The target is a DUF6965 domain-containing protein from Bacteroidota.

Target sequence: MNYSSKAEWSAELTRLKQFFSTTEIPAPGEHQIDEASKIKDLKIAIQTFMTRAEDNVGNPVFQGTLYGLQKIEKYIEKYNASK

Starting minibinder sequence: SDDDEESADEIPSMIYNELEHIRKLLDSSIREAESSGGSSSSRSLLSQLREDRRIIERLASKFRP

The predicted pose of the binder on its target:
Amino acid sequence: MNYSSKAEWSAELTRLKQFFSTTEIPAPGEHQIDEASKIKDLKIAIQTFMTRAEDNVGNPVFQGTLYGLQKIEKYIEKYNASK
Amino acid sequence: SDDDEESADEIPSMIYNELEHIRKLLDSSIREAESSGGSSSSRSLLSQLREDRRIIERLASKFRP
Repeated sequence: MNYSSKAEWSAELTRLKQFFSTTEIPAPGEHQIDEASKIKDLKIAIQTFMTRAEDNVGNPVFQGTLYGLQKIEKYIEKYNASK
Repeated sequence: SDDDEESADEIPSMIYNELEHIRKLLDSSIREAESSGGSSSSRSLLSQLREDRRIIERLASKFRP
């Protein structure tokens, strides 16, 4: 997605913030240490990319950051739908 | 393999491919900013983009099939 206006960027960011604040991040299985590492890195990416997108509203240089949030959302949606 | 229940074991591979796409986008943004040079605002922007690229690279490597 190419979000060229500040309004479109802010609306998408607000939607993503609501999603991440209301949706459980997948938890690792008790016996899967590499799953815990994946979940930790997902949480770091969400936190960091959300801050980046908030600080750089409408800046096309950070399109990859916003797109990264959308892909993480898609992963969580698919994971939660499959369980 | 046609629906999401059968794709659950493939979800890490699907996100790996998408994260690699994001890494390439961030890499392009970094290369463009490096070509622009030279202000303190540009250096701060580059530092942020480079950190985001490192985060995506690490995440992608953990989802690599």

Every structure and outcome here comes from computational prediction, with nothing measured in a lab.

With the starting design as the reference, is the binder mutant L59F/K62E better, worse or tied?

Result: A predicted tie, so the reference stays. On binder helix 2, F59 keeps leucine's contacts with target D41 and L42 and adds A45. E62 gives up lysine's hydrogen bond to target S37 and salt bridge to D41, and meets K38 instead. The pose shifts, and new helix 1 contacts may offset the losses.

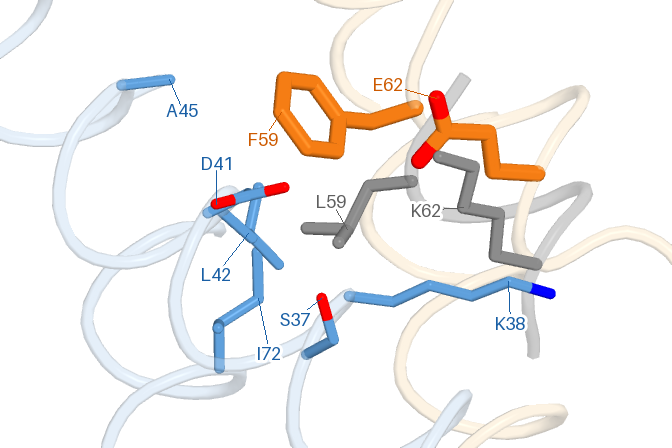
L59F/K62E near target S37, K38, D41, L42 and A45, with old side chains gray, new ones orange and target residues blue. The close-ups each come from a single predicted structure, whose polar contacts are dashed; a bond that most other predictions lack is treated as absent in the text.

Would H21V/K62E be likely to loosen the binder's hold?

Result: Unlikely; the predicted hold is about the same, and the reference stands. Position 21, on binder helix 1, has no steady contact with either side chain. E62 again loses the bonds to target S37 and D41, and its negative charge sits near D41. Helix 1 gains packing against target I72, which may compensate.

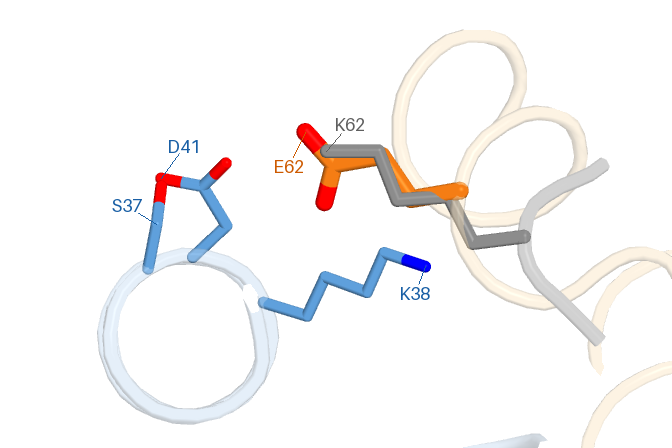
K62E beside target S37, K38 and D41.

Does E18I/L59F improve, impair or maintain binding?

Result: It is predicted to impair binding and is dropped. On helix 1, E18 lies against target K71, while I18 also reaches I72 and Y75. F59 again adds target A45. Since L59F also appears in a tie, suspicion falls on E18I: glutamate may suit the neighboring target lysine better than extra hydrocarbon does.

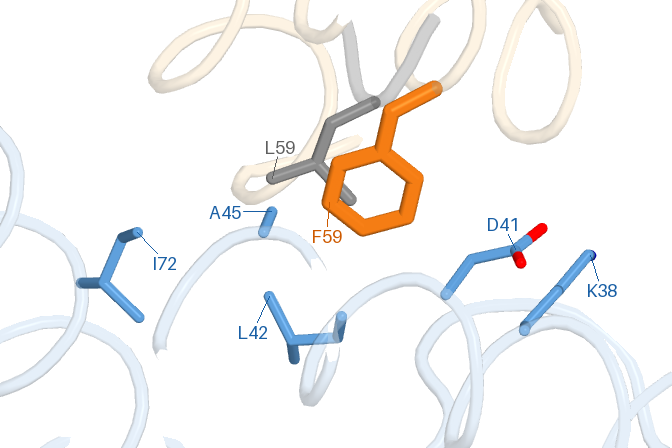
L59F among target K38, D41, L42, A45 and I72.

Does I11E/I22Q help or hurt?

Result: Neither, by prediction, and the reference is unchanged. On helix 1, E11 loses isoleucine's packing against target Y75, K78 and Y79. Q22 leaves target Y67 and K71, stays against G68 and hydrogen bonds to the G64 backbone. That bond might balance the lost packing.

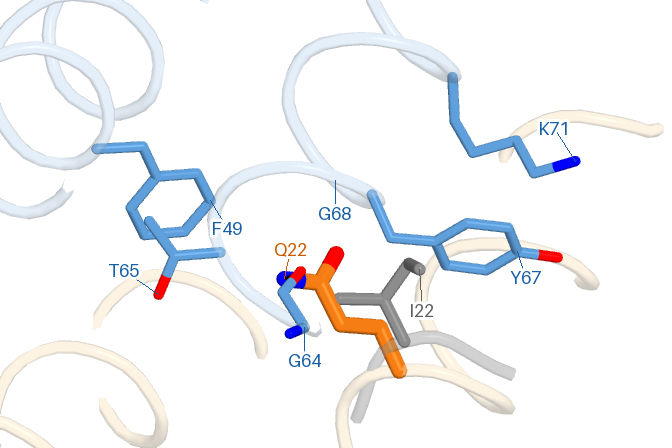
I22Q near target G64, Y67, G68 and K71.

Which tag fits D3A/M14H: better, worse or tie?

Result: Better, as modelled, making it the new reference. Binder loop position 3 has no steady contact before or after. On helix 1, M14 rests on target K78, whereas H14 rests on Y75, a plausible partner for a flat ring. Binder E18, I22 and S29 also gain packing, but the credit cannot be divided between the mutations.

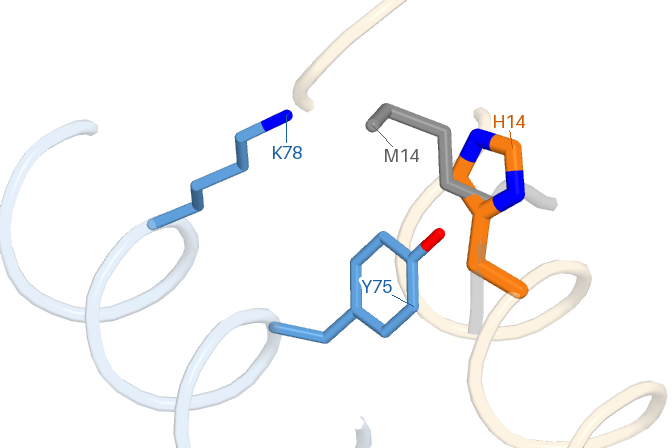
M14H beside target Y75 and K78.

Would D52S/L59N compromise the hold on the target?

Result: Probably not; the computed hold is similar, and neither mutation is kept. On helix 2, S52 still touches target F49 but loses aspartate's salt bridge to R52. N59 keeps target L42 and loses A45. New hydrophobic contacts from binder I15, L19 and I22 may make up the difference.

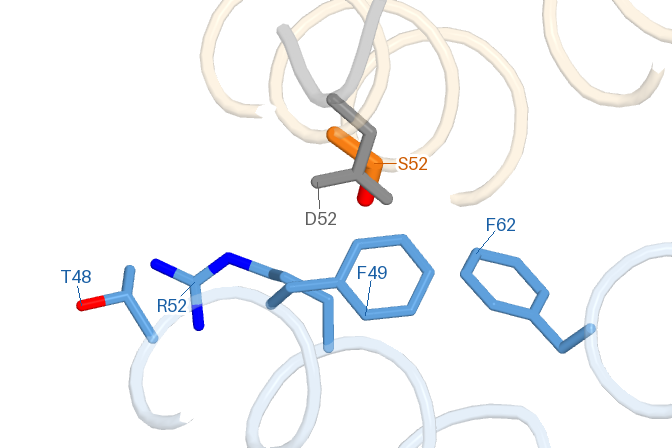
D52S near target T48, F49, R52 and F62.

Should I11L/P12R be expected to improve, impair or maintain binding?

Result: Predicted binding improves, and this mutant becomes the reference. L11 keeps target Y75 and Y79 and trades K78 for P26 and I76, nonpolar surroundings that suit leucine. Next to it on helix 1, R12 turns proline's contact with target E35 into a salt bridge and lies against P28, though it approaches the positive K38. Either mutation could be responsible.

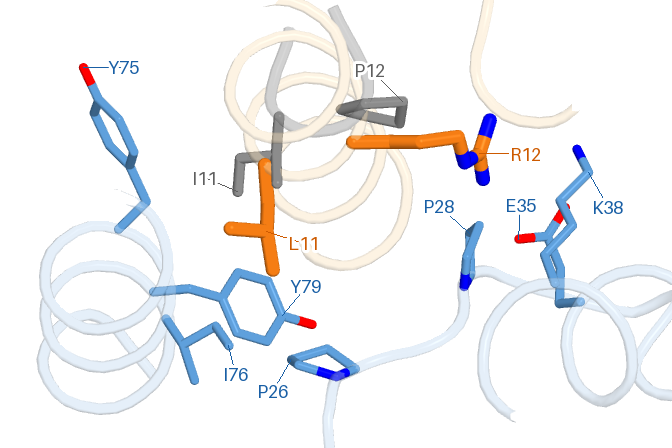
I11L/P12R among target P26, P28, E35, K38, Y75, I76 and Y79.

Is A8P/D52S a help or a hindrance?

Result: A predicted hindrance, so it is discarded. On helix 1, P8 keeps alanine's contact with target Y79 but loses P28, and S52 again forfeits the salt bridge to target R52. D52S appears in an earlier tie, and proline can distort a helix, so A8P is a reasonable but unproven suspect.

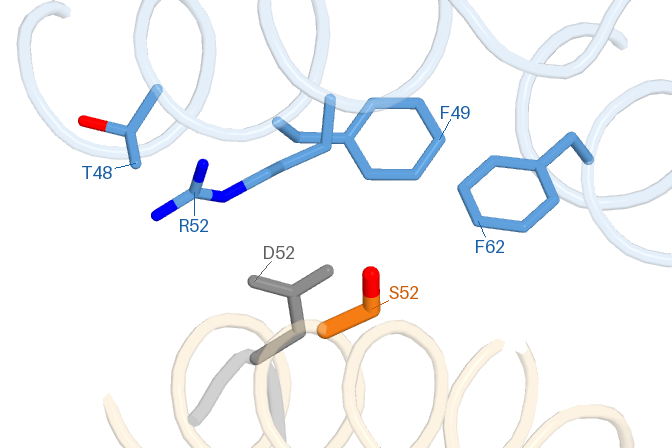
D52S with target T48, F49, R52 and F62.

Does L25Q/L59E rate as better, worse or a tie?

Result: A computed tie, leaving the reference in place. Q25 on helix 1 touches target G64 as leucine does. E59 loses target L42 and brings a negative charge close to D41, which looks unfavorable. Binder L19 picks up target L42 and binder F63 reaches target I39, perhaps cushioning the change.

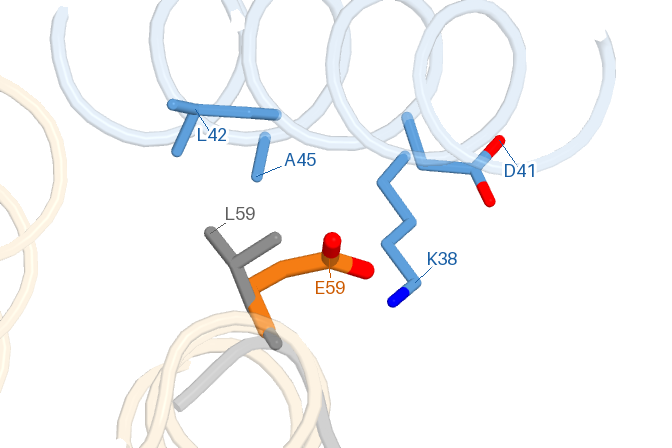
L59E near target K38, D41, L42 and A45.

Is E5P/L49Y likely to weaken the binder's grip?

Result: No; the grip is predicted to tighten, and both mutations are carried forward. In the binder's opening loop, E5 touches target G29, whereas P5 lies against Y79 and makes a backbone hydrogen bond to S82. On helix 2, Y49 keeps target F62, adds V61 and hydrogen bonds to N59. Proline's stiffness and tyrosine's pairing of a ring with a hydroxyl could each contribute.

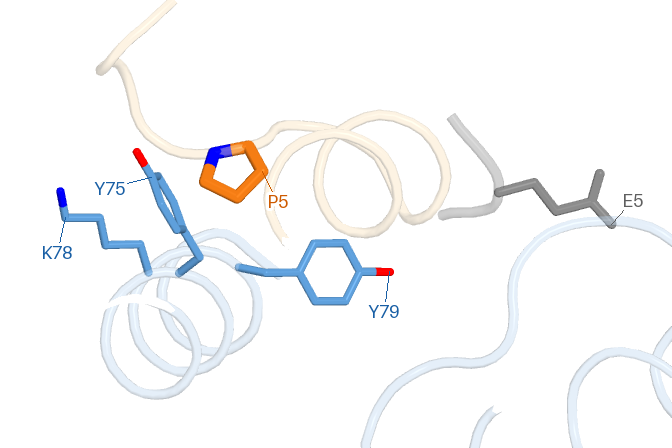
E5P near target Y75, K78 and Y79, with the old binder laid onto the new pose.

What is the likely effect of E18M/L26I: improved, impaired or maintained binding?

Result: Predicted binding is greatly impaired, and the reference stays. M18 keeps target K71 and I72 but exchanges Y75 for G68. Position 26 on helix 1 only grazes the target with either residue. These modest changes do not explain so large a drop, though replacing E18 again accompanies a loss.

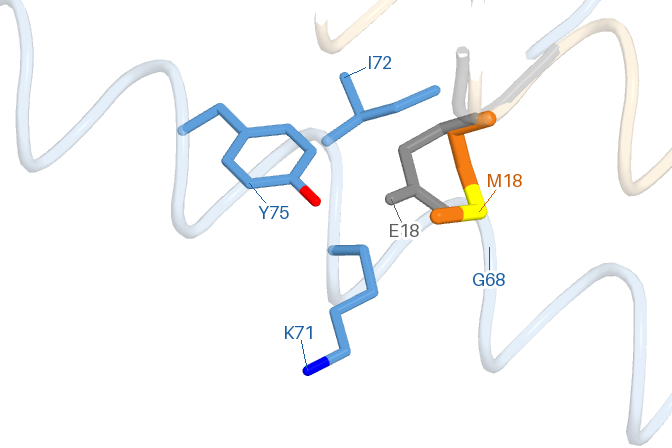
E18M among target G68, K71, I72 and Y75.

Does P5L/I55V help the binder or hurt it?

Result: Neither, as computed, so it is set aside. L5 loses proline's contacts with target Y79 and S82, while the smaller V55 on helix 2 still reaches target A45. The loop contacts therefore seem dispensable, which hints, without proving it, that Y49 matters more in the E5P/L49Y gain.

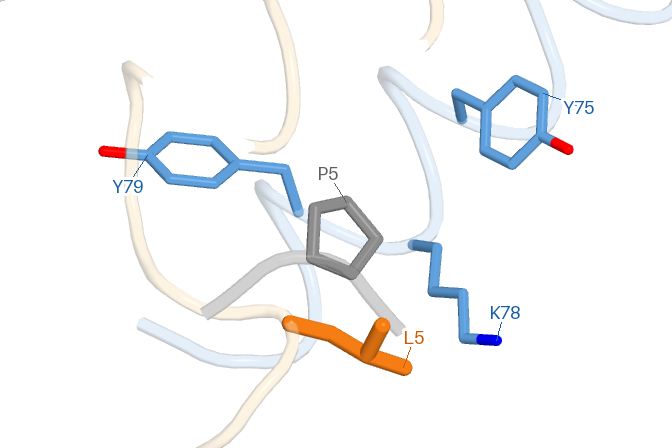
P5L beside target Y75, K78 and Y79.

Better, worse or tie: where does D9S/L11F fall?

Result: It ties in the prediction and is not adopted. On helix 1, S9 loses aspartate's contact with target P28. F11 picks up that proline while keeping all of leucine's partners. This nonpolar patch appears to have room for an aromatic ring, with no evident reward.

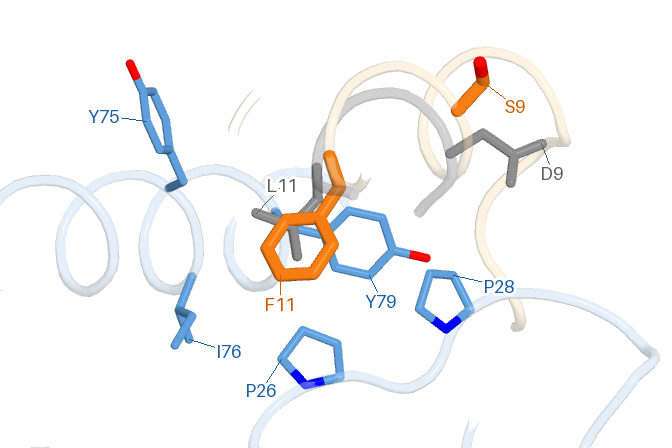
D9S/L11F near target P26, P28, Y75, I76 and Y79.

Would D52N/I55D/K62R be likely to undermine the hold?

Result: Unlikely; the modelled hold tightens, giving a new reference. N52 leaves target F49 and swaps its salt bridge with R52 for a hydrogen bond. D55 leaves target A45 to form its own salt bridge with R52. R62 keeps target K38 and D41, adding a salt bridge to D34 and hydrogen bonds to S37 and the D34 backbone. Together, the mutations seem to match helix 2 more closely to the target's charges.

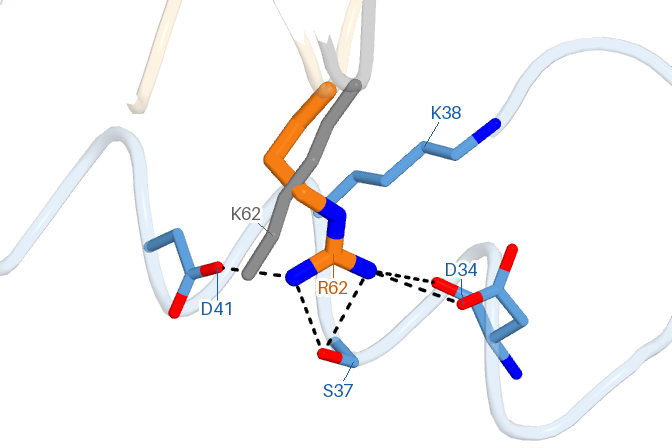
K62R among target D34, S37, K38 and D41.

Is binding improved, impaired or maintained by A3I/E51T/D55N?

Result: Impaired, according to the prediction, so the reference is retained. Loop position 3 only brushes the target either way. On helix 2, T51 and N55 both lack the acidic residues' salt bridges to target R52, and binder N52 loses its hydrogen bond there too. Leaving that arginine without a charged partner is the likeliest cause.

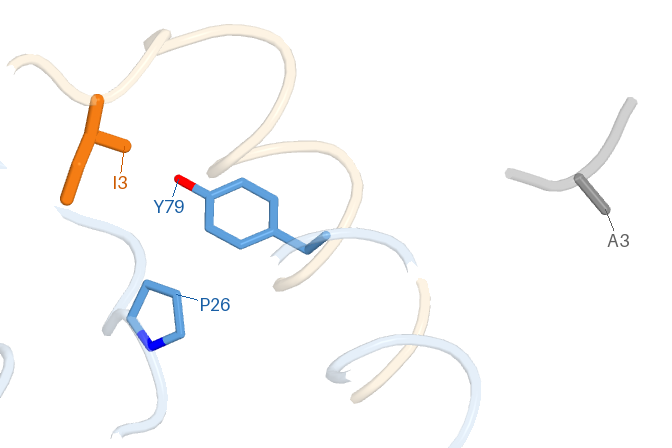
A3I near target P26 and Y79, with the old binder laid onto the new pose.

Will A8V/D9L/E51A help or hurt?

Result: Neither is predicted, and the reference carries on. V8 extends alanine's contact with target P28 to P26, A27 and Y79, while L9 has no steady partner. A51 loses the salt bridge to target R52. Binder D55 remains and may be enough for that arginine, although the added packing could also mask a cost.

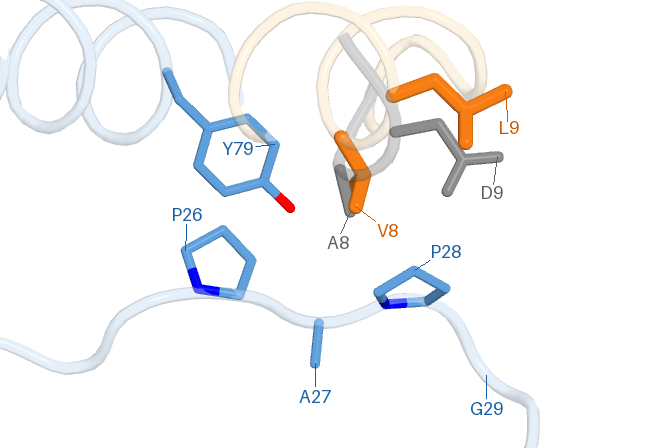
A8V/D9L beside target P26, A27, P28, G29 and Y79.

How should A3P/E18I/D55S be tagged: better, worse or tie?

Result: Far worse in the prediction, and it is rejected. The mutant cannot be placed reliably on the target, so its contacts cannot be read. It removes both the glutamate lying against target K71, I72 and Y75 and the aspartate paired with target R52. Those losses may compound, and an effect of P3 cannot be excluded.

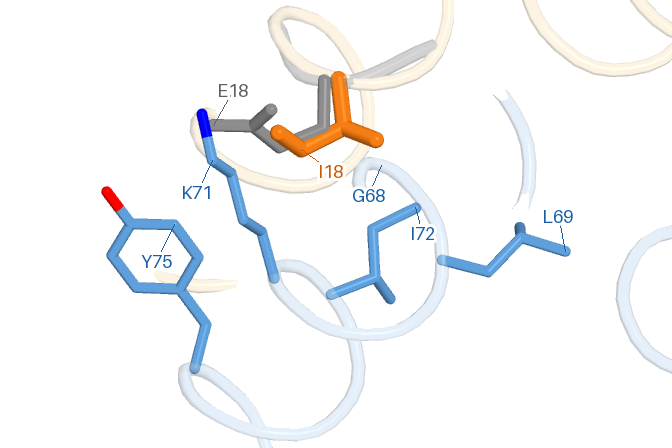
E18I near target G68, K71, I72 and Y75, with the mutant laid onto the reference's pose.

Would E51L/R62Q put the binder's hold at risk?

Result: Probably not; the expected hold is about the same, and the reference is kept. L51 lies against target R52 without glutamate's salt bridge, again with binder D55 still present. Q62 loses target D34 and S37 but stays against K38 and hydrogen bonds to D41. A neutral polar residue thus seems adequate here.

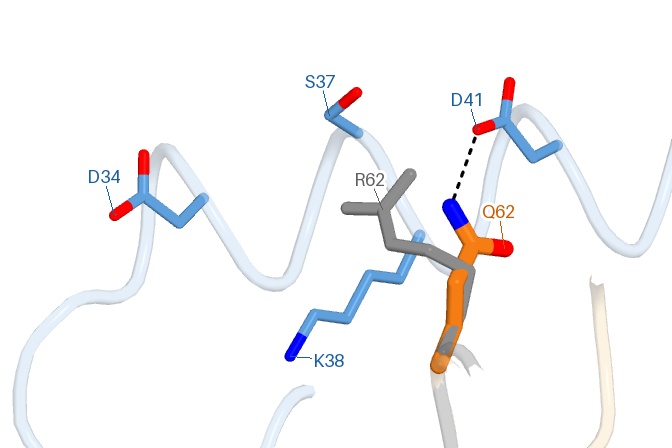
R62Q among target D34, S37, K38 and D41.

The best design overall carries D3A/E5P/I11L/P12R/M14H/L49Y/D52N/I55D/K62R. It is predicted to be far better than the start, with a confidently modelled interface.

Final sequence: SDADPESADELRSHIYNELEHIRKLLDSSIREAESSGGSSSSRSLLSQYRENRRDIERLASRFRP

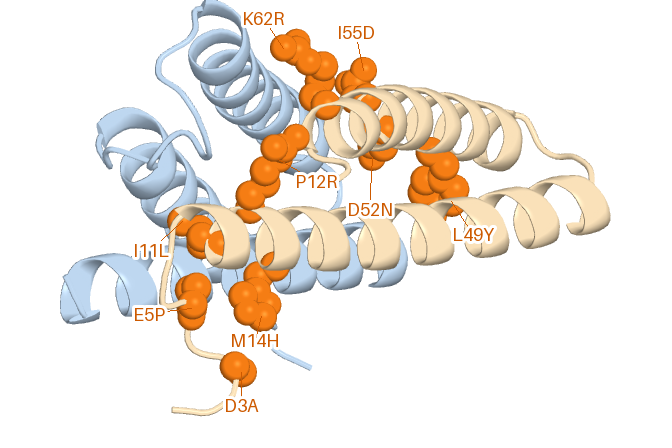
The whole final complex, with the target pale blue, the binder pale orange and side chains that differ from the start as orange spheres.

On binder helix 1, the predictions favor leucine at 11 against target P26, Y75, I76 and Y79, with arginine at 12 by target P28 and histidine at 14 on target Y75. Nonpolar binder I15, L19 and I22 cover the target helix from T65 to I72. Glutamate is favored at binder position 18, where every mutant carrying a hydrophobic replacement fares worse.

On helix 2, the predictions favor tyrosine at 49 against target N59, V61 and F62, and an acidic, polar cluster at 51, 52 and 55 around target R52. Within that cluster, D55 appears harder to spare than E51. Arginine at binder position 62 complements target D34 and D41, though positions 59 and 62 both tolerate varied side chains.

Because the mutations come in groups, these preferences are inferences. The predictions argue most against making binder position 18 hydrophobic and against removing the negative charge from both 51 and 55, and more tentatively against proline at 8.